# Reading a nanobody interface with prefoldin subunit 2

The target is prefoldin subunit 2 from the fungal order Tremellales. Prefoldin is a chaperone complex that helps newly made proteins on their way to folding. The site considered here is a helical surface that mixes hydrophobic, polar and charged residues.

Target sequence: MPPNASTSTIPPKLPPDQVPVVFQRIRSEMQSLAQKIGELESEAEEHALVLNTLQPLLQTAPERTCYRLIGGVLVQRTVADVIPTLETNYSGIKEVLETLTKSYKNKDEEFVAFQRQYDIQVSPRTP

The binder is a nanobody (VHH) with three binding loops, CDR1, CDR2 and CDR3.

Starting design: QGQLVESGGGLVQPGGSLRLSCADAGDSFALSFLAWYRQAPGKERELVARIFSSGRTEYADFVKGRFTISRDNAKSTLYLQMNSLKPEDTAMYYCARIDVLRRFRDYWGQGTRVTVSA

Predicted complex (target, then binder):
Amino acid sequence: MPPNASTSTIPPKLPPDQVPVVFQRIRSEMQSLAQKIGELESEAEEHALVLNTLQPLLQTAPERTCYRLIGGVLVQRTVADVIPTLETNYSGIKEVLETLTKSYKNKDEEFVAFQRQYDIQVSPRTP
Amino acid sequence: QGQLVESGGGLVQPGGSLRLSCADAGDSFALSFLAWYRQAPGKERELVARIFSSGRTEYADFVKGRFTISRDNAKSTLYLQMNSLKPEDTAMYYCARIDVLRRFRDYWGQGTRVTVSA
């Protein structure tokens, strides 16, 4: 049984002139979440590609030079220095993606409940 | 601009306790990695503790069991509870925020001084 009686439950009926305002707010919030998720998915792919390239070098060339971006400044490091930071960041991206995906799912449930309450007909395949 | 402001430092006797706070005026606090670093005179800055957006924590070996890092996302505030303080904990303590949504750009506070002496 979903416990959405307190979070995605139907609020008191809105005045008719407020329905479009709340509808657009929910849509805008979902769009913002989707954009953030997409950006972080790209970051995760970049991290995975770099890790796949560098991790074999940890065994064979741990002192090989590579560069890392720190606060917008490119800093010279070695493979051995960079890999732990990339692993930490990659792990952290996955946790943020989990949080954002859950938030998106919760907002989507709110949107569906809103559509049902006000009999709103929209295209289900929004980009 | 993501301004970080530390507070709670001071003079304390060995065995005492302090609670450091770091208030963040920027956005994206809840999704950021947060950390406390310290720097004693003549030494390099070193990690004390880190906390991820999930609440998962990591501690430097020298502070495990004595310090507790925590975050309050509603107040955009990072904390460090420091117990059983020793003279070797004397340092400037800095908070750091690593902004995941801005490609891990780091932001630093100006520091708060902790002095542990009899």

The site spans two stretches of the target, from K36 to H47 and from T88 to L100. Residues are numbered sequentially along each chain, without an antibody numbering scheme. Every structure and outcome here is computed, so treat each as a plausible estimate and not a measurement.

Each mutant makes one change to the working design, meaning the best binder so far, and is compared with it.

## 1. L31V

What happens when the binder's L31, in CDR1, becomes valine?

Prediction: The modelled interaction gets weaker. L31 rests against the target's V96 and L100, whereas the mutant cannot be placed with confidence. Valine is also hydrophobic, but it is shorter and may not reach this patch. The starting design remains the working design.

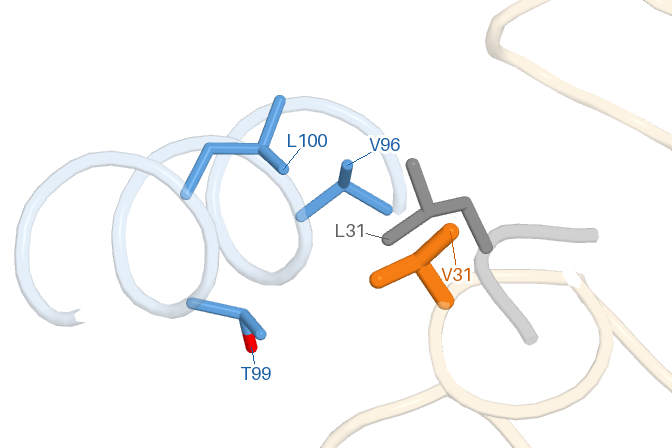
L31V near target V96, T99 and L100, with the old side chain in gray, the new one in orange and target residues in blue. Dashes in these pictures mark polar contacts in a single prediction; the text goes by what most predictions agree on, which may be fewer bonds.

## 2. R103Y

How does tyrosine fare in place of R103 in CDR3?

Prediction: Predicted affinity decreases sharply. The arginine lies along target E43 and forms salt bridges with both E43 and E46. No reliable binding geometry emerges for the mutant, but losing a positive charge opposite these glutamates is a likely cause. R103 stays.

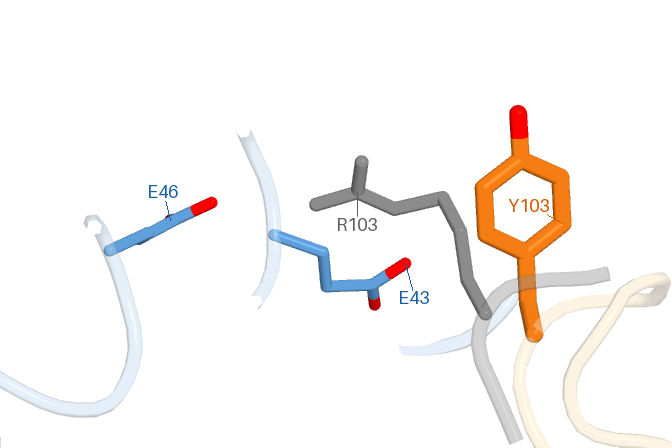
R103Y beside target E43 and E46.

## 3. F33N

What follows from changing F33 in CDR1 to asparagine?

Prediction: The mutant is predicted to bind far more weakly. F33 covers target N89 and G92, while the position of the mutant is uncertain. Glycine leaves an exposed spot on a helix, which a small polar amide probably covers less well than a hydrophobic side chain. The change is dropped.

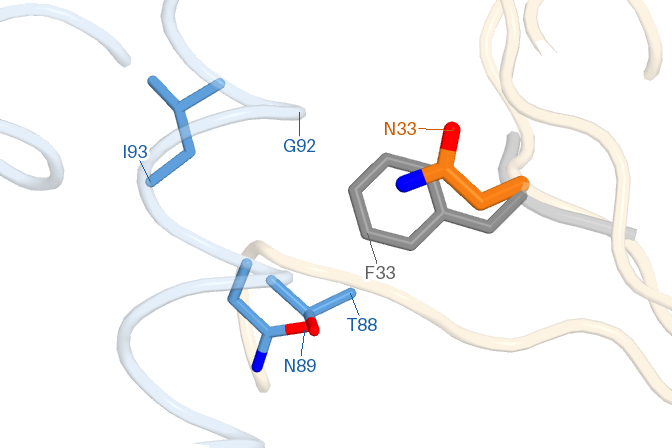
F33N laid onto the earlier design's pose, with target T88, N89, G92 and I93.

## 4. D106E

What does lengthening D106 in CDR3 to glutamate do?

Prediction: Predicted affinity increases. The aspartate only grazes target I70 and G71, and the glutamate holds no consistent target contact, so its own contacts do not explain the gain. Elsewhere, binder F52 now meets target S91 and binder V100 meets target I93, suggesting an indirect effect on how the loops sit. D106E enters the working design.

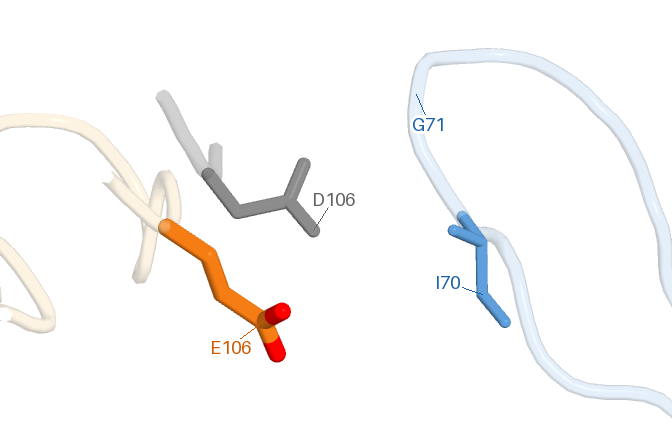
D106E with target I70 and G71.

## 5. F104P

How does the binder respond to proline in place of F104 in CDR3?

Prediction: The modelled interaction gets much weaker. F104 sits against target H47, N89 and I93, and the mutant has no dependable pose to compare. Besides removing the ring, proline restricts the backbone and takes away its amide hydrogen, which may distort CDR3. The working design is unchanged.

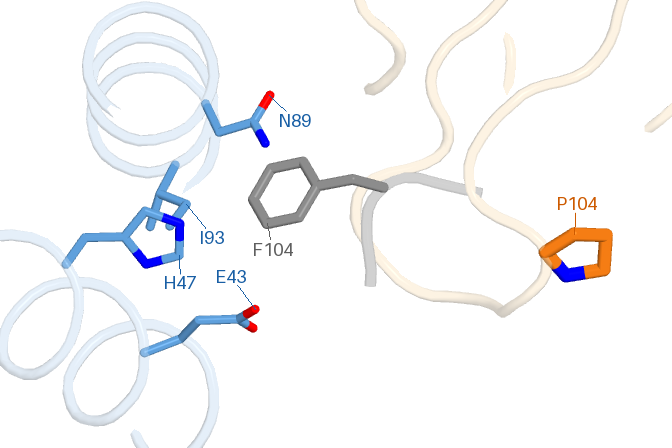
F104P superimposed on the earlier design's pose, with target E43, H47, N89 and I93.

## 6. S54H

What if S54 in CDR2 becomes histidine?

Prediction: Predicted affinity is about the same. Serine hydrogen-bonds to target E95 through both backbone and side chain. Histidine keeps the backbone bond, lies against E95 and E98, and hydrogen-bonds to E98, T99 and the backbone of E95. Binder S53 also gains bonds to E95, while binder F52 loses target S91.

The new polar contacts may only repay the cost of displacing water. A richer set of contacts need not make a better design, and S54 is retained.

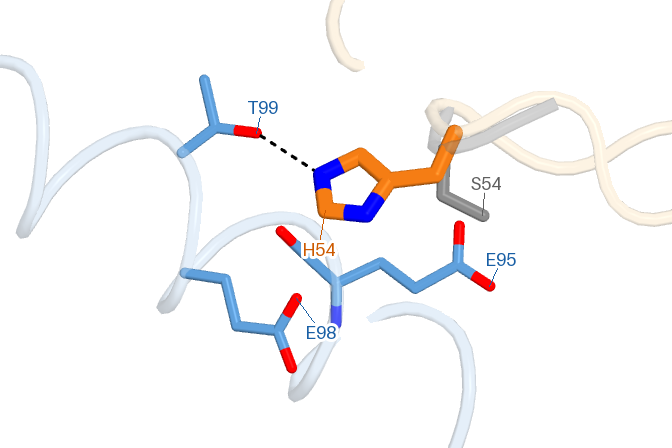
S54H alongside target E95, E98 and T99.

## 7. R50K

How does lysine compare with arginine at position 50 in CDR2?

Prediction: The mutant underperforms in silico. R50 leans on target T88, and lysine keeps that contact while adding a hydrogen bond to it. These contacts do not account for the decline. Arginine's broad, flat end may support the surrounding binder residues in a way that charge alone cannot. R50 stays.

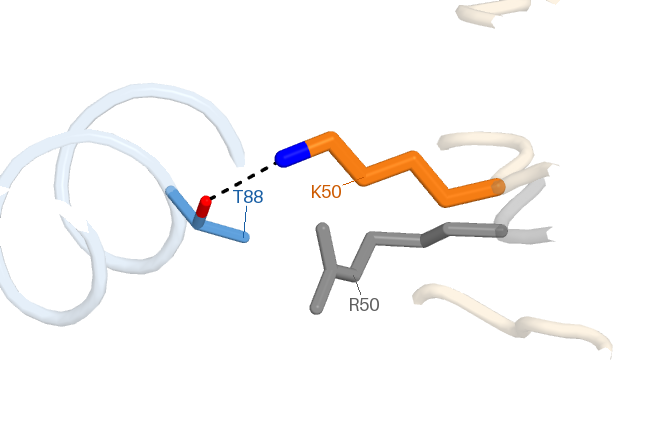
R50K next to target T88.

## 8. F33L

What is the effect of leucine in place of F33 in CDR1?

Prediction: The modelled interaction is essentially unchanged. In the working design, F33 touches target T88, N89 and G92, whereas leucine only brushes T88. Set beside the asparagine result, this suggests that hydrophobic character matters more here than an aromatic ring. The change is not carried forward.

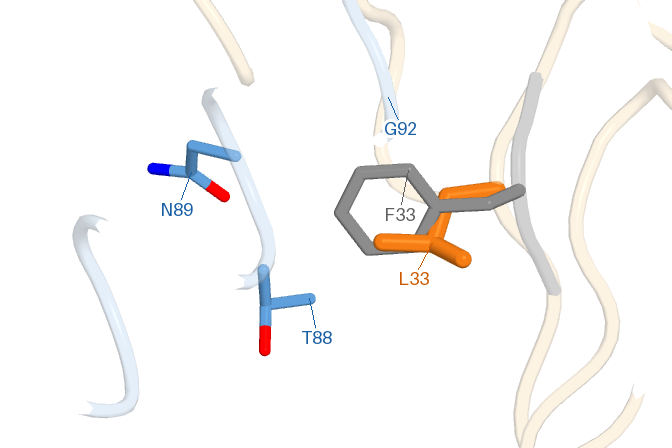
F33L facing target T88, N89 and G92.

## 9. S53P

What happens when S53 in CDR2 becomes proline?

Prediction: Predicted affinity is lower. Serine makes only glancing contact with target E95 and V96. Proline settles against V96, and binder R103 gains a salt bridge with target E46. However, binder L31, F52 and V100 lose their contacts with target V96, S91 and I93, respectively. A stiffer loop may gain local contact at the expense of the wider fit, and S53 is kept.

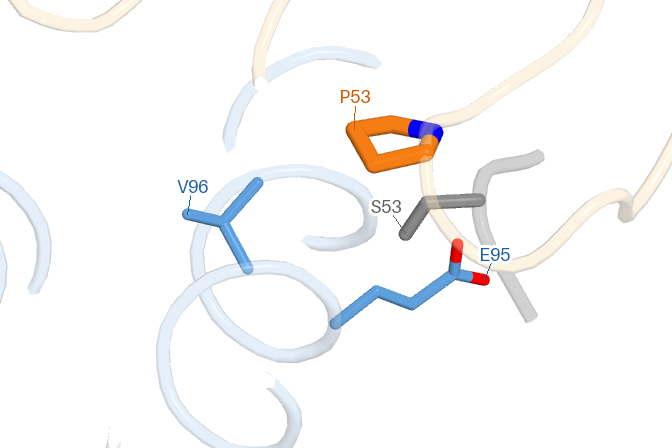
S53P near target E95 and V96.

## 10. L101A

How does alanine do in place of L101 in CDR3?

Prediction: This mutant is predicted to bind more weakly. Leucine reaches target L40, while alanine merely skims K36, and binder F52 also parts from target S91. A methyl group is probably too short to preserve the hydrophobic contact on this side of the site. L101 remains.

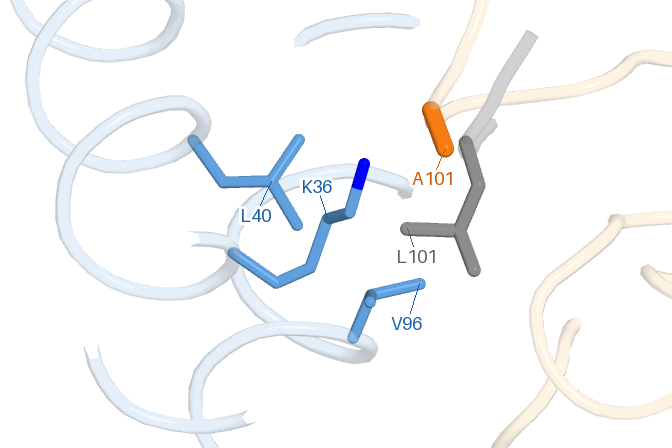
L101A with target K36, L40 and V96.

## 11. S54D

What comes of changing S54 in CDR2 to aspartate?

Prediction: Predicted affinity decreases. Serine's hydrogen bonds to target E95 disappear, and aspartate brings a negative charge up against that glutamate. The contact between binder F52 and target S91 is lost too. Since the larger histidine is tolerated, charge repulsion is a likelier explanation than size. The working design keeps serine.

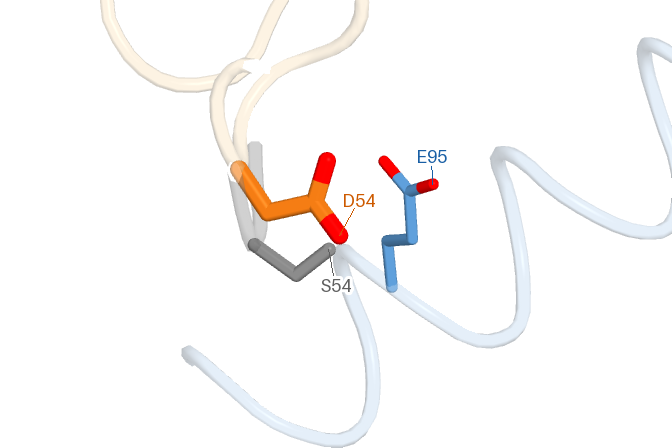
S54D beside target E95.

## 12. R50E

What does swapping R50 in CDR2 for glutamate do?

Prediction: The modelled interaction gets weaker. Arginine's contact with target T88 dwindles to a light touch. Binder L31, F33 and F52 also lose contact with target V96, T88 and S91, respectively. With both lysine and glutamate falling short, arginine's particular shape may help seat the neighbouring loops. The change is set aside.

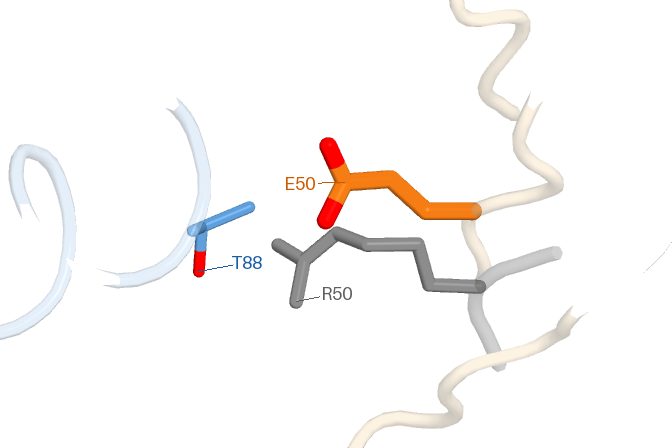
R50E near target T88.

## 13. F104N

How does asparagine fare in place of F104 in CDR3?

Prediction: The mutant is predicted to bind more tightly. Phenylalanine contacts target H47, N89 and I93, and asparagine keeps only N89. Meanwhile, binder E106 forms a salt bridge with target R68.

The smaller residue may let CDR3 settle more favorably. The ring is evidently dispensable, which supports the idea that proline's problem here lies in the backbone. F104N joins D106E in the working design.

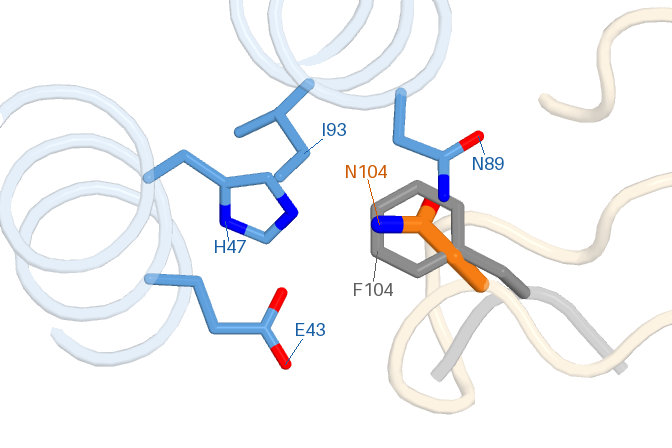
F104N among target E43, H47, N89 and I93.

## 14. V100F

What if the binder's V100, in CDR3, becomes phenylalanine?

Prediction: Predicted affinity is far lower. Valine nestles against target G92, I93 and V96, but the mutant yields no trustworthy arrangement of the complex. The likely reason is crowding: a space that suits valine may have no room for an aromatic ring. V100 stays.

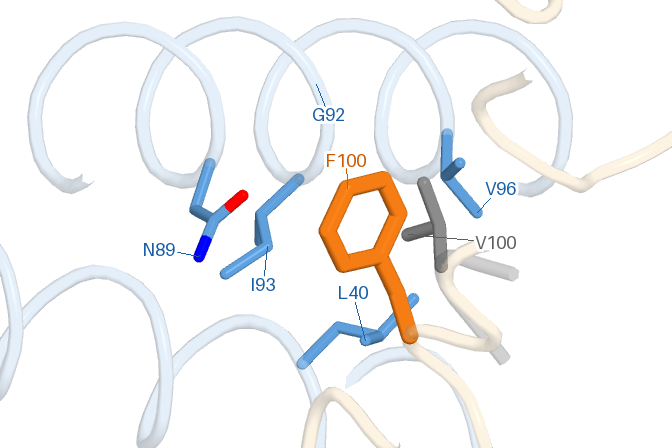
V100F with target L40, N89, G92, I93 and V96.

## 15. L31M

How does methionine compare with leucine at position 31 in CDR1?

Prediction: The two perform about equally in silico. Both side chains lie against target V96 and T99. Together with the valine result, this suggests that the position needs a hydrophobic side chain with enough reach. The working design retains L31.

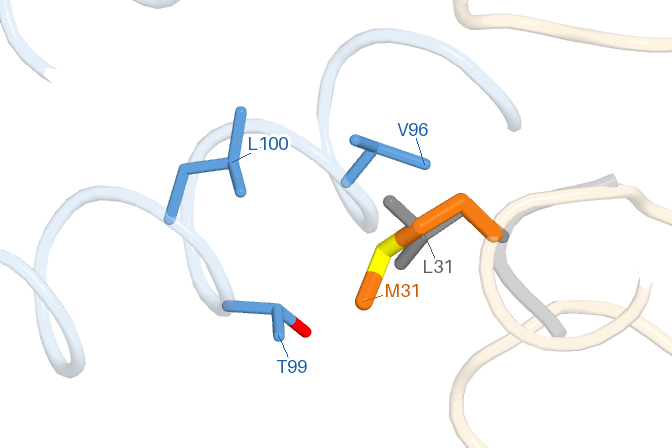
L31M facing target V96, T99 and L100.

## 16. F33I

What follows when F33 in CDR1 becomes isoleucine?

Prediction: The modelled interaction gets stronger. Isoleucine keeps the ring's contacts with target T88 and G92 and gives up N89, while binder R56 gains a hydrogen bond to target S91. Because leucine brings no gain in an earlier working design, the benefit may come from isoleucine's branching close to the backbone. F33I is carried forward with D106E and F104N.

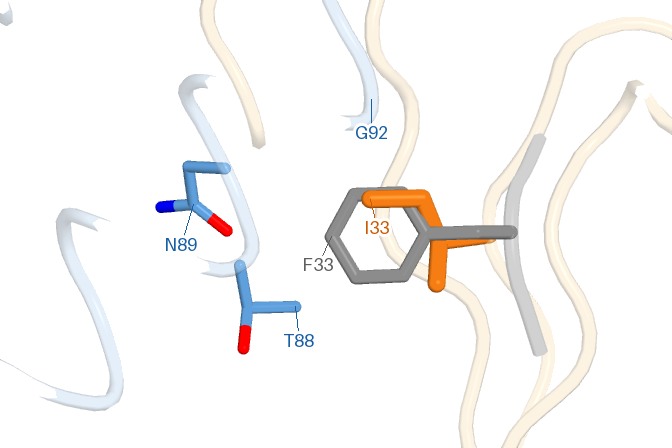
F33I beside target T88, N89 and G92.

## 17. F52S

What is the effect of serine in place of F52 in CDR2?

Prediction: Predicted affinity decreases. The ring spreads over target T88, G92 and E95, whereas serine offers a hydrogen bond to E95. Further hydrogen bonds appear from binder R50 to target T88 and from binder S53 to E95. They apparently do not make up for the ring's broad coverage of the helix, and F52 is kept.

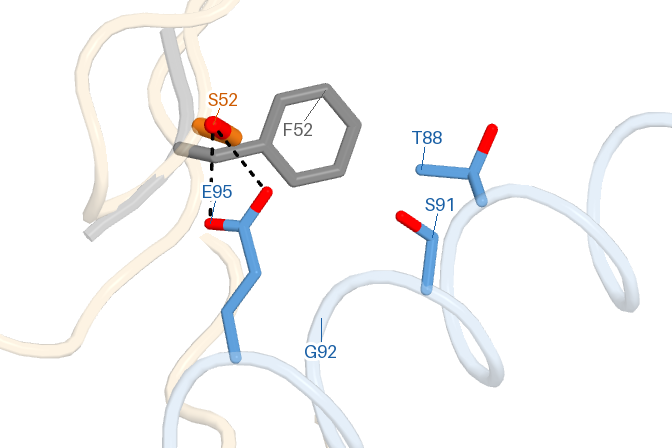
F52S with target T88, S91, G92 and E95.

## The final design

The best design of the series carries F33I, F104N and D106E. It outperforms the starting design by a wide margin in silico, although confidence in its predicted interface is only moderate.

Final sequence: QGQLVESGGGLVQPGGSLRLSCADAGDSFALSILAWYRQAPGKERELVARIFSSGRTEYADFVKGRFTISRDNAKSTLYLQMNSLKPEDTAMYYCARIDVLRRNREYWGQGTRVTVSA

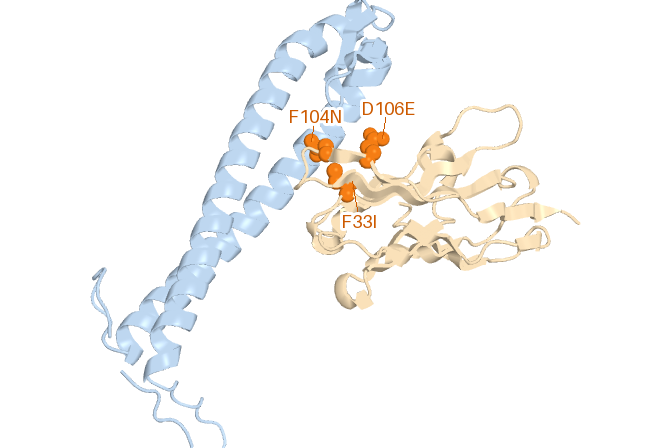
The whole final complex, with the target in pale blue, the binder in pale orange and the side chains that differ from the start as orange spheres.

## What this target wants from a binder

The predictions favor well-fitted hydrophobic side chains over the target helix around G92 and V96. Binder position 31 does best with the reach of leucine or methionine, position 33 with isoleucine, position 52 with phenylalanine and position 100 with compact valine. Leucine at 101 extends the interface toward target K36 and L40.

Around this core, they favor complementary polar groups. Binder R103 pairs with target E43 and E46, while binder S54 and R56 engage target E95. Arginine is preferred at binder position 50, against target T88. Asparagine at 104 and glutamate at 106 are also favored, perhaps through loop positioning, since E106 is not among the steady contacts of the final interface.

The largest predicted losses come from asparagine at 33, phenylalanine at 100, tyrosine at 103 and proline at 104. The predictions also argue against shorter side chains at 31, 52 and 101, lysine or glutamate at 50, proline at 53, and a negative charge at 54 facing target E95. Across the series, they reward suitable shape and charge more reliably than added hydrogen bonds.